The surface that this nanobody covers on a bacterial fluoroacetyl-CoA thioesterase is made of a strand running into a loop, along with nearby helix faces and a neighbouring turn. It offers small hydrophobic side chains, exposed backbone and acidic groups.

Target sequence: MLEKGLTCQSRTVVAADNTAAEMGSGDLPVFATPAMVALMENAAMRAVAAALPAGSTTVGAEMNVTHIKPSGAGAEITATAVLAEVEGRKLTFNVGARDAEGMIGEGVHIRYIVDREKFMSKVK

Starting nanobody: EVQLVESGGGLVQPGGSLRLSCAASDYPLSNYSPGWYRQAPGKGREFVAAINTNGSTLYADSVKGRFTISRDNSKNTVYLQMNSLRAEDTAVYYCAARQRGNIFKLYWGQGTQVTVSS

Modelled complex:
């Protein structure tokens, strides 16, 4: 059942492949902001996946977040997404990310429920 | 499902060296960023070293200059050369890698014990 409060966590570790220097989003070897955003989006997608109708998925539309604390190599990052609103096909999530020392980012993410085949048919 | 198997652990005196190996089966490590992590008794698992697909390396500050990560793609194997070992390096060492289809999830080996003691 698709309802407010659905939640999921996604985890990663800061390593060579997800630093700002490696991803090109900065030149320091710290956890990249785009990597944090991707982890939050992954948590949101997974939070509702089992509650969707057959043949449906969600696609991301907006990500409005802050990244307020750097995390160095070896840090374990946990993103949490919580479904805050359901308005037809529009899903609004509260998202956050933490390392071992506390919050490193938070904000709001919007996804839309789409039919897989119909959505892909329009991608050309 | 990826399977990672570590080897090369053992008992060594302070100042000694060991070389750990991590062999992967059922998927190519060359397309991912494998790494080494360790866990001492009563502590959380900590990052040691990683190597990405273009050969760039990343090390924990506590091991820089003493440990070297490398890989041999022809053997689908990643290595950790550990030199100048100290008692605080005593831990179970785990190999980990991300797998295609879930780039946020690390898959772990069973671990190999390294004990540095006189």
């Amino acid at each position: 059942m698709l309802e407010k409060g659905l939640t999921c966590q996604s985890r990663t570790v800061v390593a060579a492949d997800n630093t700002a220097a490696e991803m090109g989003s900065g030149d320091l070897p710290v956890f990249a902001t785009p990597a944090m955003v991707a982890l939050m989006e992954n948590a949101a997608m997974r939070a509702v996946a089992a509650a969707l109708p057959a043949g449906s998925t969600t696609v991301g539309a907006e990500m409005n977040v802050t990244h307020i604390k750097p995390s160095g190599a070896g840090a374990e990052i946990t993103a949490t997404a919580v479904l805050a609103e359901v308005e037809g096909r529009k899903l609004t999530f509260n998202v956050g990310a933490r390392d071992a020392e506390g919050m490193i980012g938070e904000g709001v993410h919007i996804r839309y429920i789409v039919d897989r085949e119909k959505f892909m048919s329009k991608v050309k | 499902e990826v399977q990672l198997v570590e080897s090369g652990g053992g008992l060594v005196q302070p100042g000694g060296s060991l070389r750990l190996s991590c062999a992967a089966s059922d998927y190519p490590l060359s397309n991912y960023s494998p790494g080494w992590y360790r866990q001492a008794p009563g502590k959380g698992r900590e990052f040691v070293a990683a190597i990405n697909t273009n050969g760039s390396t990343l090390y924990a500050d506590s091991v820089k200059g003493r440990f070297t990560i490398s890989r041999d793609n022809s053997k689908n194997t990643v290595y950790l050369q550990m030199n100048s070992l100290r008692a605080e390096d005593t831990a179970v060492y785990y190999c980990a890698a991300r797998q295609r289809g879930n780039i946020f999830k690390l898959y772990w080996g069973q671990g190999t014990q390294v004990t540095v003691s006189s």

All structures and outcomes here are computed: a structural model judges each design, and nothing has been measured. Residues are numbered sequentially along each chain, without an antibody numbering scheme. Each step edits the template, the best design so far.

The first edit is Q99H, in the binder's CDR3, where Gln99 makes no steady contact with the target. Predicted affinity rises sharply, and the variant becomes the template. His99 has no steady contact either, but in CDR2, Ala50 now packs on target Ala16, Asn52 packs on Asp17, and Asn54 hydrogen-bonds to Glu22. The effect is probably indirect, perhaps through the way the loops settle.

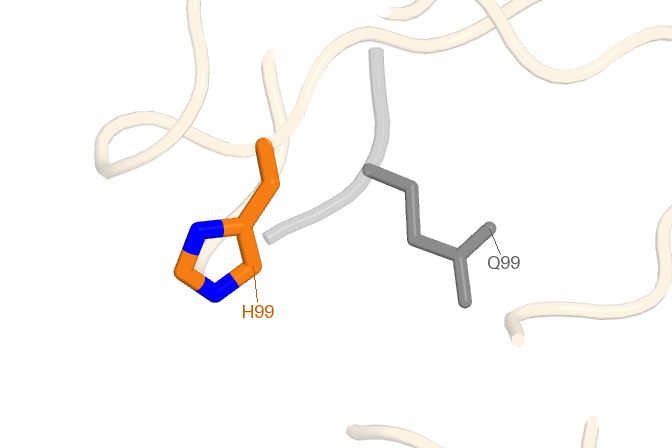
Q99H, with no target residue near enough to draw; close-ups show the old side chain in gray, the new one in orange and target residues in blue. Only one of the repeated predictions is pictured each time, with dashes for its possible hydrogen bonds; a bond that most other predictions lack is treated as absent in the text.

Next comes I103L, at a CDR3 residue that only grazes target Thr12. Predicted binding is essentially unchanged, so the template keeps Ile103. The leucine hydrogen-bonds to Thr12 through its backbone, which needs no particular side chain, and the two isomers seem interchangeable in this setting.

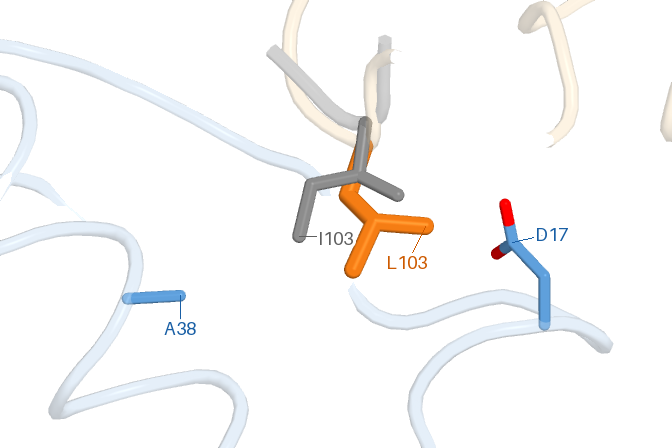
I103L with target Asp17 and Ala38.

A50V enlarges the CDR2 alanine that rests against target Ala16. The variant is expected to be a much weaker binder and is dropped. The model cannot place it reliably on the target, so its contacts are unknown. Valine's two extra methyl groups may not fit so close to the target loop.

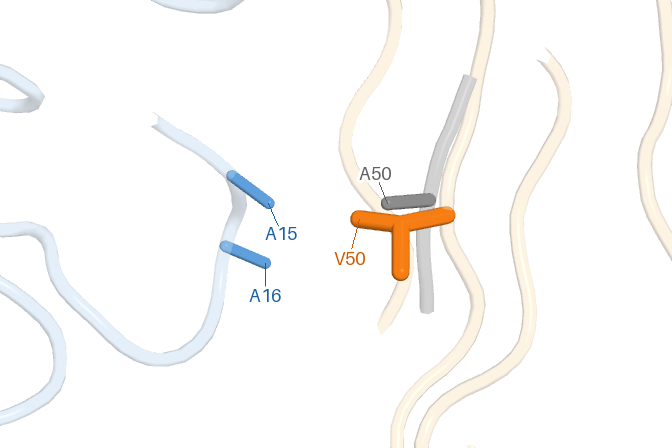
A50V with target Ala15 and Ala16.

In CDR1, Ser33 lies against target Asp17, and S33W replaces it with the largest side chain. Predicted affinity falls steeply, and the serine stays. No dependable binding arrangement emerges; an indole ring plausibly crowds a space that suits serine.

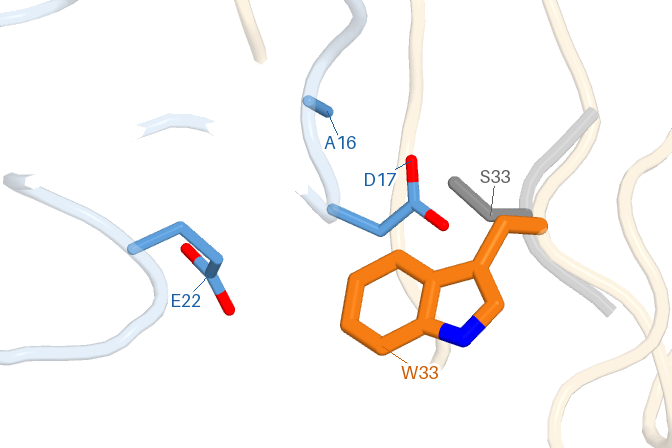
S33W with target Ala16, Asp17 and Glu22.

A50P returns to the binder alanine beside target Ala16. This edit is expected to reduce affinity greatly and is discarded. The complex is too uncertain to interpret, but proline adds bulk and removes a backbone NH, either of which could disturb the strand leading into CDR2.

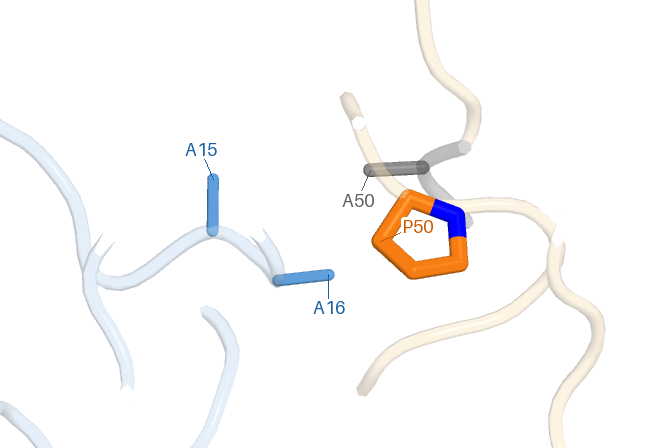
A50P with target Ala15 and Ala16.

The next step combines A50I and R98W. Ala50 touches target Ala16, while Arg98 in CDR3 hydrogen-bonds to target Thr12 and the backbone of Val13 and forms a salt bridge with Asp17. Predicted affinity is far lower, and neither edit is kept. With no trustworthy model of the complex, the loss cannot be apportioned: crowding at 50 and removal of the charge at 98 are both plausible causes.

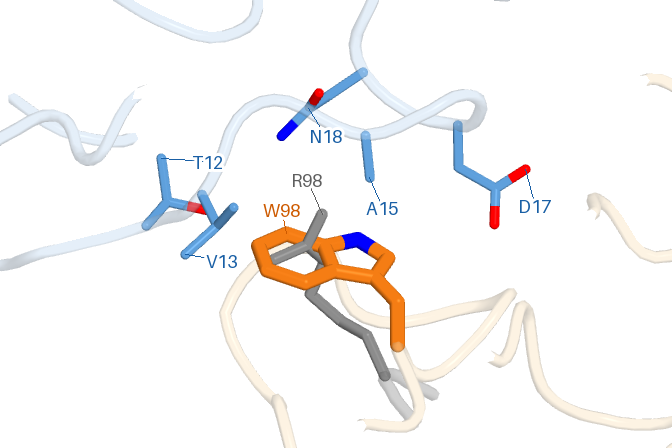
R98W with target Thr12, Val13, Ala15, Asp17 and Asn18.

L58S puts a small polar residue in place of the CDR2 leucine that covers target Ala15, Ala16 and Ala73. Predicted binding is severely reduced, so Leu58 remains. The variant finds no convincing position on the target. Leucine probably buries these alanine methyl groups, which serine is too short and polar to do.

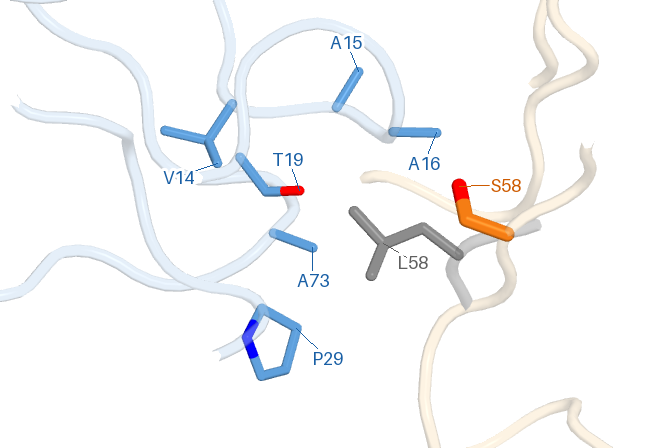
L58S with target Val14, Ala15, Ala16, Thr19, Pro29 and Ala73.

R98Q changes only the arginine that ties the binder to target Thr12, Val13 and Asp17. The result is expected to be a far weaker binder and is set aside. Again the model is unsure how it would sit. Glutamine can donate hydrogen bonds, but it is shorter and neutral, suggesting that this site needs arginine's reach and charge.

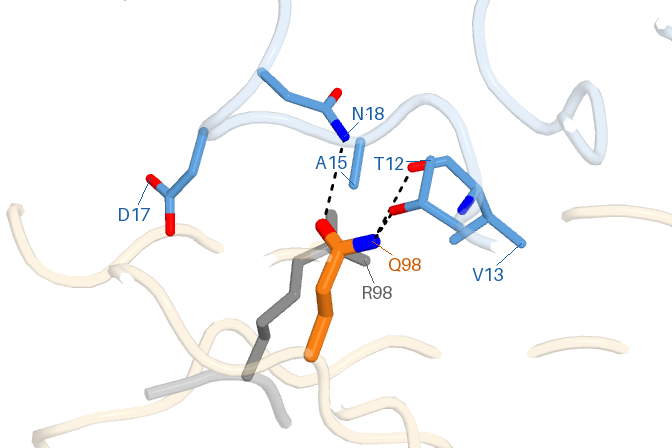
R98Q with target Thr12, Val13, Ala15, Asp17 and Asn18.

Two CDR2 edits, A50S and N54R, are made together. In the template, Ala50 packs on target Ala16 and Asn54 hydrogen-bonds to target Glu22. Predicted affinity is much higher, and both are carried forward. Ser50 hydrogen-bonds to the backbone of Ala16, as does the binder's Asn52, and Arg54 forms a salt bridge with Glu22. Binder Arg98 also packs on Asp17, while Ser56 gives up its bond to Glu22. A small hydroxyl suits exposed backbone and a cation suits an acid, but this step cannot separate their contributions.

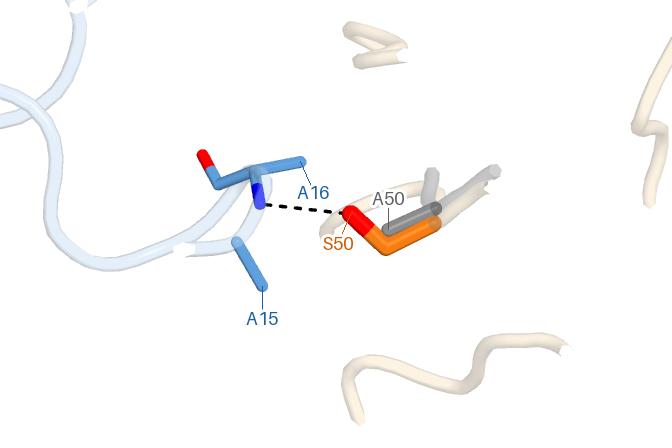
A50S with target Ala15 and Ala16.

L106Q alters a CDR3 leucine that only brushes target Val13. Predicted affinity stays about level, and the template is retained. Gln106 has no steady contact; the binder's framework Phe47 picks up Val13, and Arg98 loses its packing on Asp17. Position 106 appears to be peripheral.

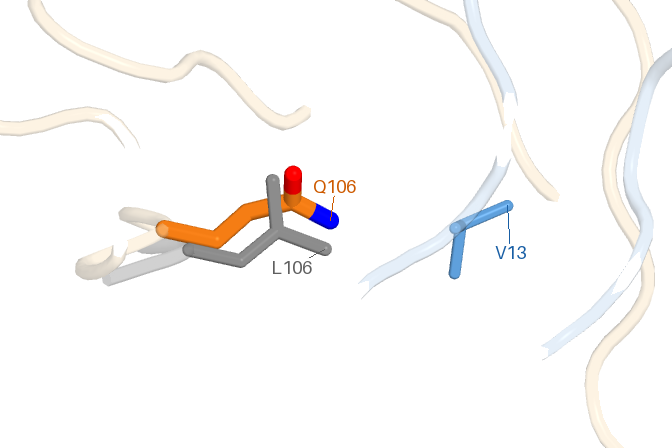
L106Q with target Val13.

F104S removes the CDR3 aromatic ring that packs on Ala38, Leu39 and Asn42 of a target helix. Predicted binding is improved, giving a new template. Ser104 hydrogen-bonds to the backbone of target Arg11. Its neighbour Ile103 now packs on Ala38 and Leu39 and makes a backbone hydrogen bond to Thr12, although Arg98 loses its packing on Asp17. The smaller residue apparently lets CDR3 settle along the target strand while isoleucine takes over the helix.

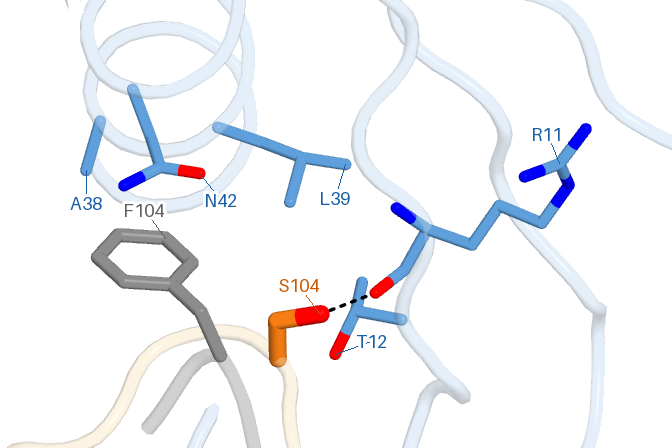
F104S with target Arg11, Thr12, Ala38, Leu39 and Asn42.

I103F then changes that isoleucine, which lies on target Ala38, Leu39 and Asn42 and bonds through its backbone to Thr12. Predicted affinity falls, and Ile103 is kept. Phenylalanine makes the same contacts, so they do not explain the loss; a rigid ring may simply fit less well than an aliphatic chain.

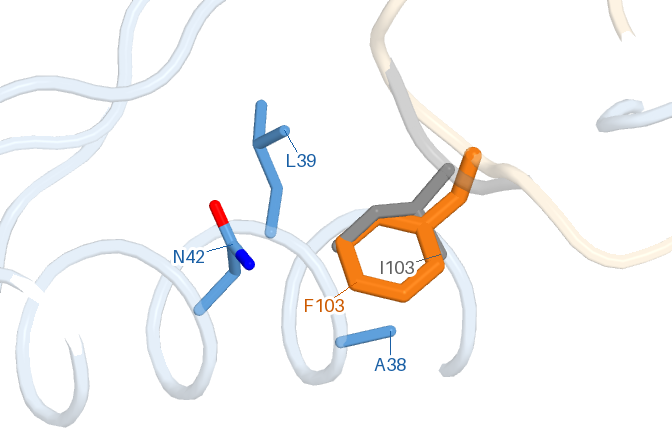
I103F with target Ala38, Leu39 and Asn42.

S50T adds a methyl group to the binder serine that hydrogen-bonds to the backbone of target Ala16. The variant is expected to be a weaker binder and is not adopted. Thr50 keeps the bond and packs on Ala15, but binder Phe47 loses its own contact with Ala15. As with valine, a branched side chain seems too large here, though the hydroxyl may soften the penalty.

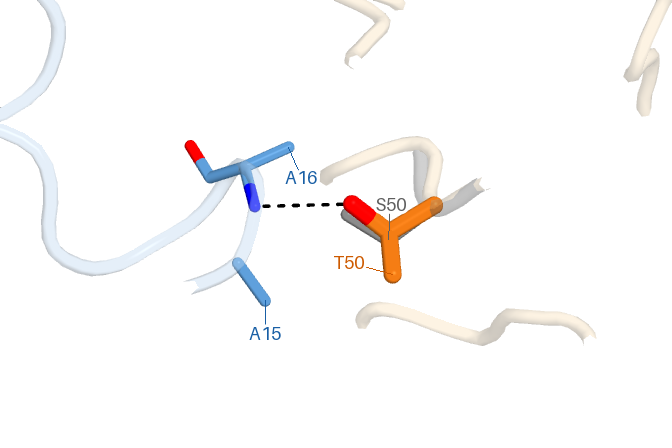
S50T with target Ala15 and Ala16.

With R54P, the binder exchanges the arginine that packs on target Glu22 and pairs with its charge. Predicted affinity is lower, so Arg54 stays. Proline hardly reaches Glu22. The missing salt bridge is the likely cause, although proline may also constrain CDR2.

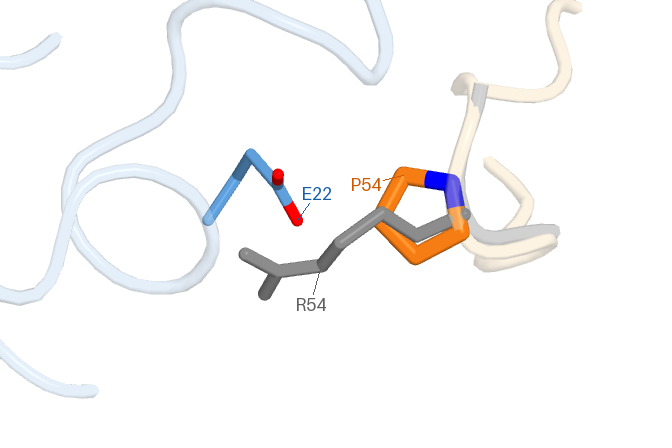
R54P with target Glu22.

S104N lengthens the CDR3 serine bonded to the backbone of target Arg11. The edit is expected to reduce affinity substantially and is left out. Asn104 lacks that bond and packs on target Asn42, which binder Ile103 no longer touches. Like phenylalanine, it lies against the helix, so a larger residue at 104 may compete with its neighbour.

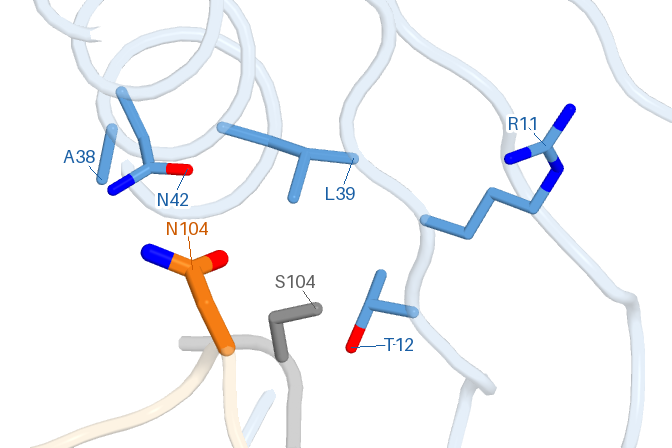
S104N with target Arg11, Thr12, Ala38, Leu39 and Asn42.

S50R and L106V are tried as a pair, replacing the serine bonded to the backbone of target Ala16 and the leucine at the edge of target Val13. Predicted binding is greatly reduced, and the template stands. No reliable complex is obtained. Earlier steps make bulk at 50 the likelier cause, but neither edit is tested alone.

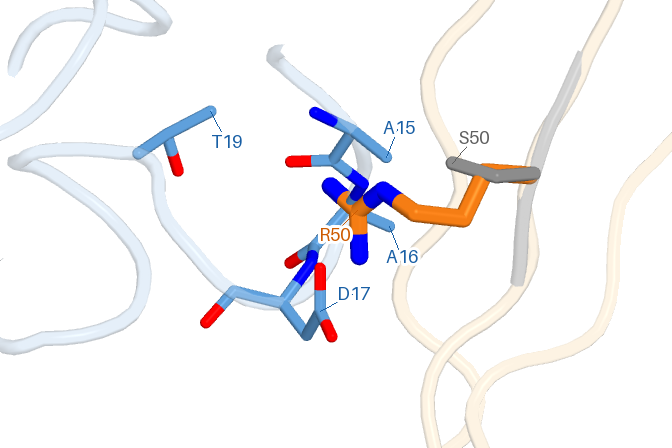
S50R, with the variant laid onto the earlier design's pose, beside target Ala15, Ala16, Asp17 and Thr19.

S33R places a positive charge where the binder's Ser33 packs on target Asp17. Predicted affinity falls a long way, and the edit is rejected. Yet Arg33 keeps the packing and adds a salt bridge to Asp17, and binder Ser56 regains its bond to Glu22. These contacts do not account for the outcome. Together with the tryptophan result, it suggests that large residues fit poorly here, and Asp17 already has a partner in Arg98.

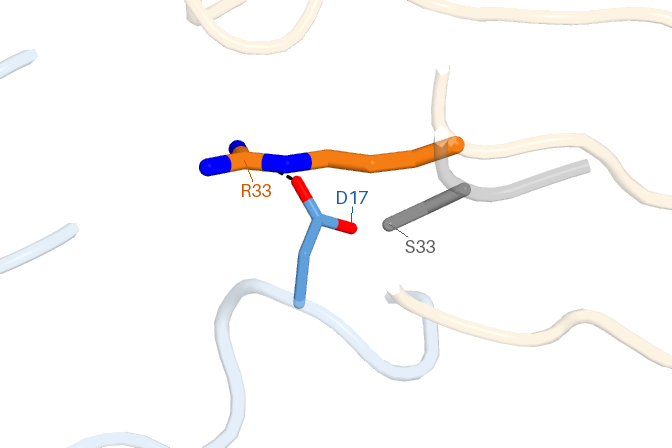
S33R with target Asp17.

The best design overall carries Q99H, A50S, N54R and F104S. It is expected to be a much stronger binder than the starting nanobody, and its interface is modelled with confidence.

Final nanobody: EVQLVESGGGLVQPGGSLRLSCAASDYPLSNYSPGWYRQAPGKGREFVASINTRGSTLYADSVKGRFTISRDNSKNTVYLQMNSLRAEDTAVYYCAARHRGNISKLYWGQGTQVTVSS

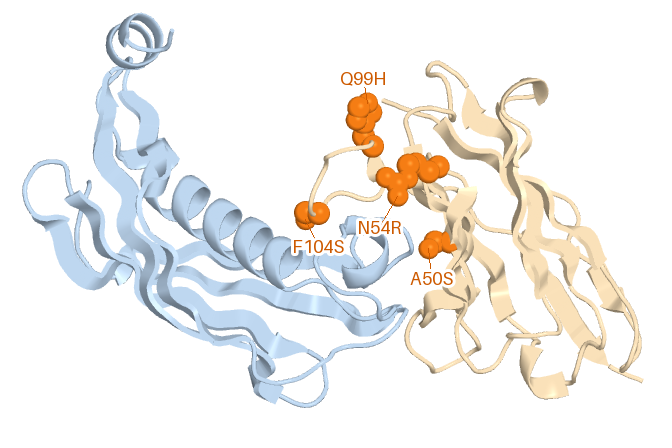
The whole final complex, with the target in pale blue, the binder in pale orange and side chains that differ from the start as orange spheres.

On this target, the predictions favor a binder that follows the stretch from Arg11 to Asp17 with hydrogen bonds and gives each of the two acids an arginine: Arg98 for Asp17 and Arg54 for Glu22. They favor serines at binder positions 50 and 104, small enough to reach the backbone of target Ala16 and Arg11. Hydrophobic cover comes from Leu58 over the target's alanines and Ile103 on its helix, supported by framework Tyr37 and Phe47. Histidine is preferred to glutamine at 99 despite having no steady contact, while 106 tolerates glutamine.

The changes to avoid, by the same predictions, are added bulk at binder positions 33, 50 and 104, an aromatic ring at 103, a small polar residue at 58, and the loss of either arginine. A new contact, even a salt bridge, does not by itself raise predicted affinity.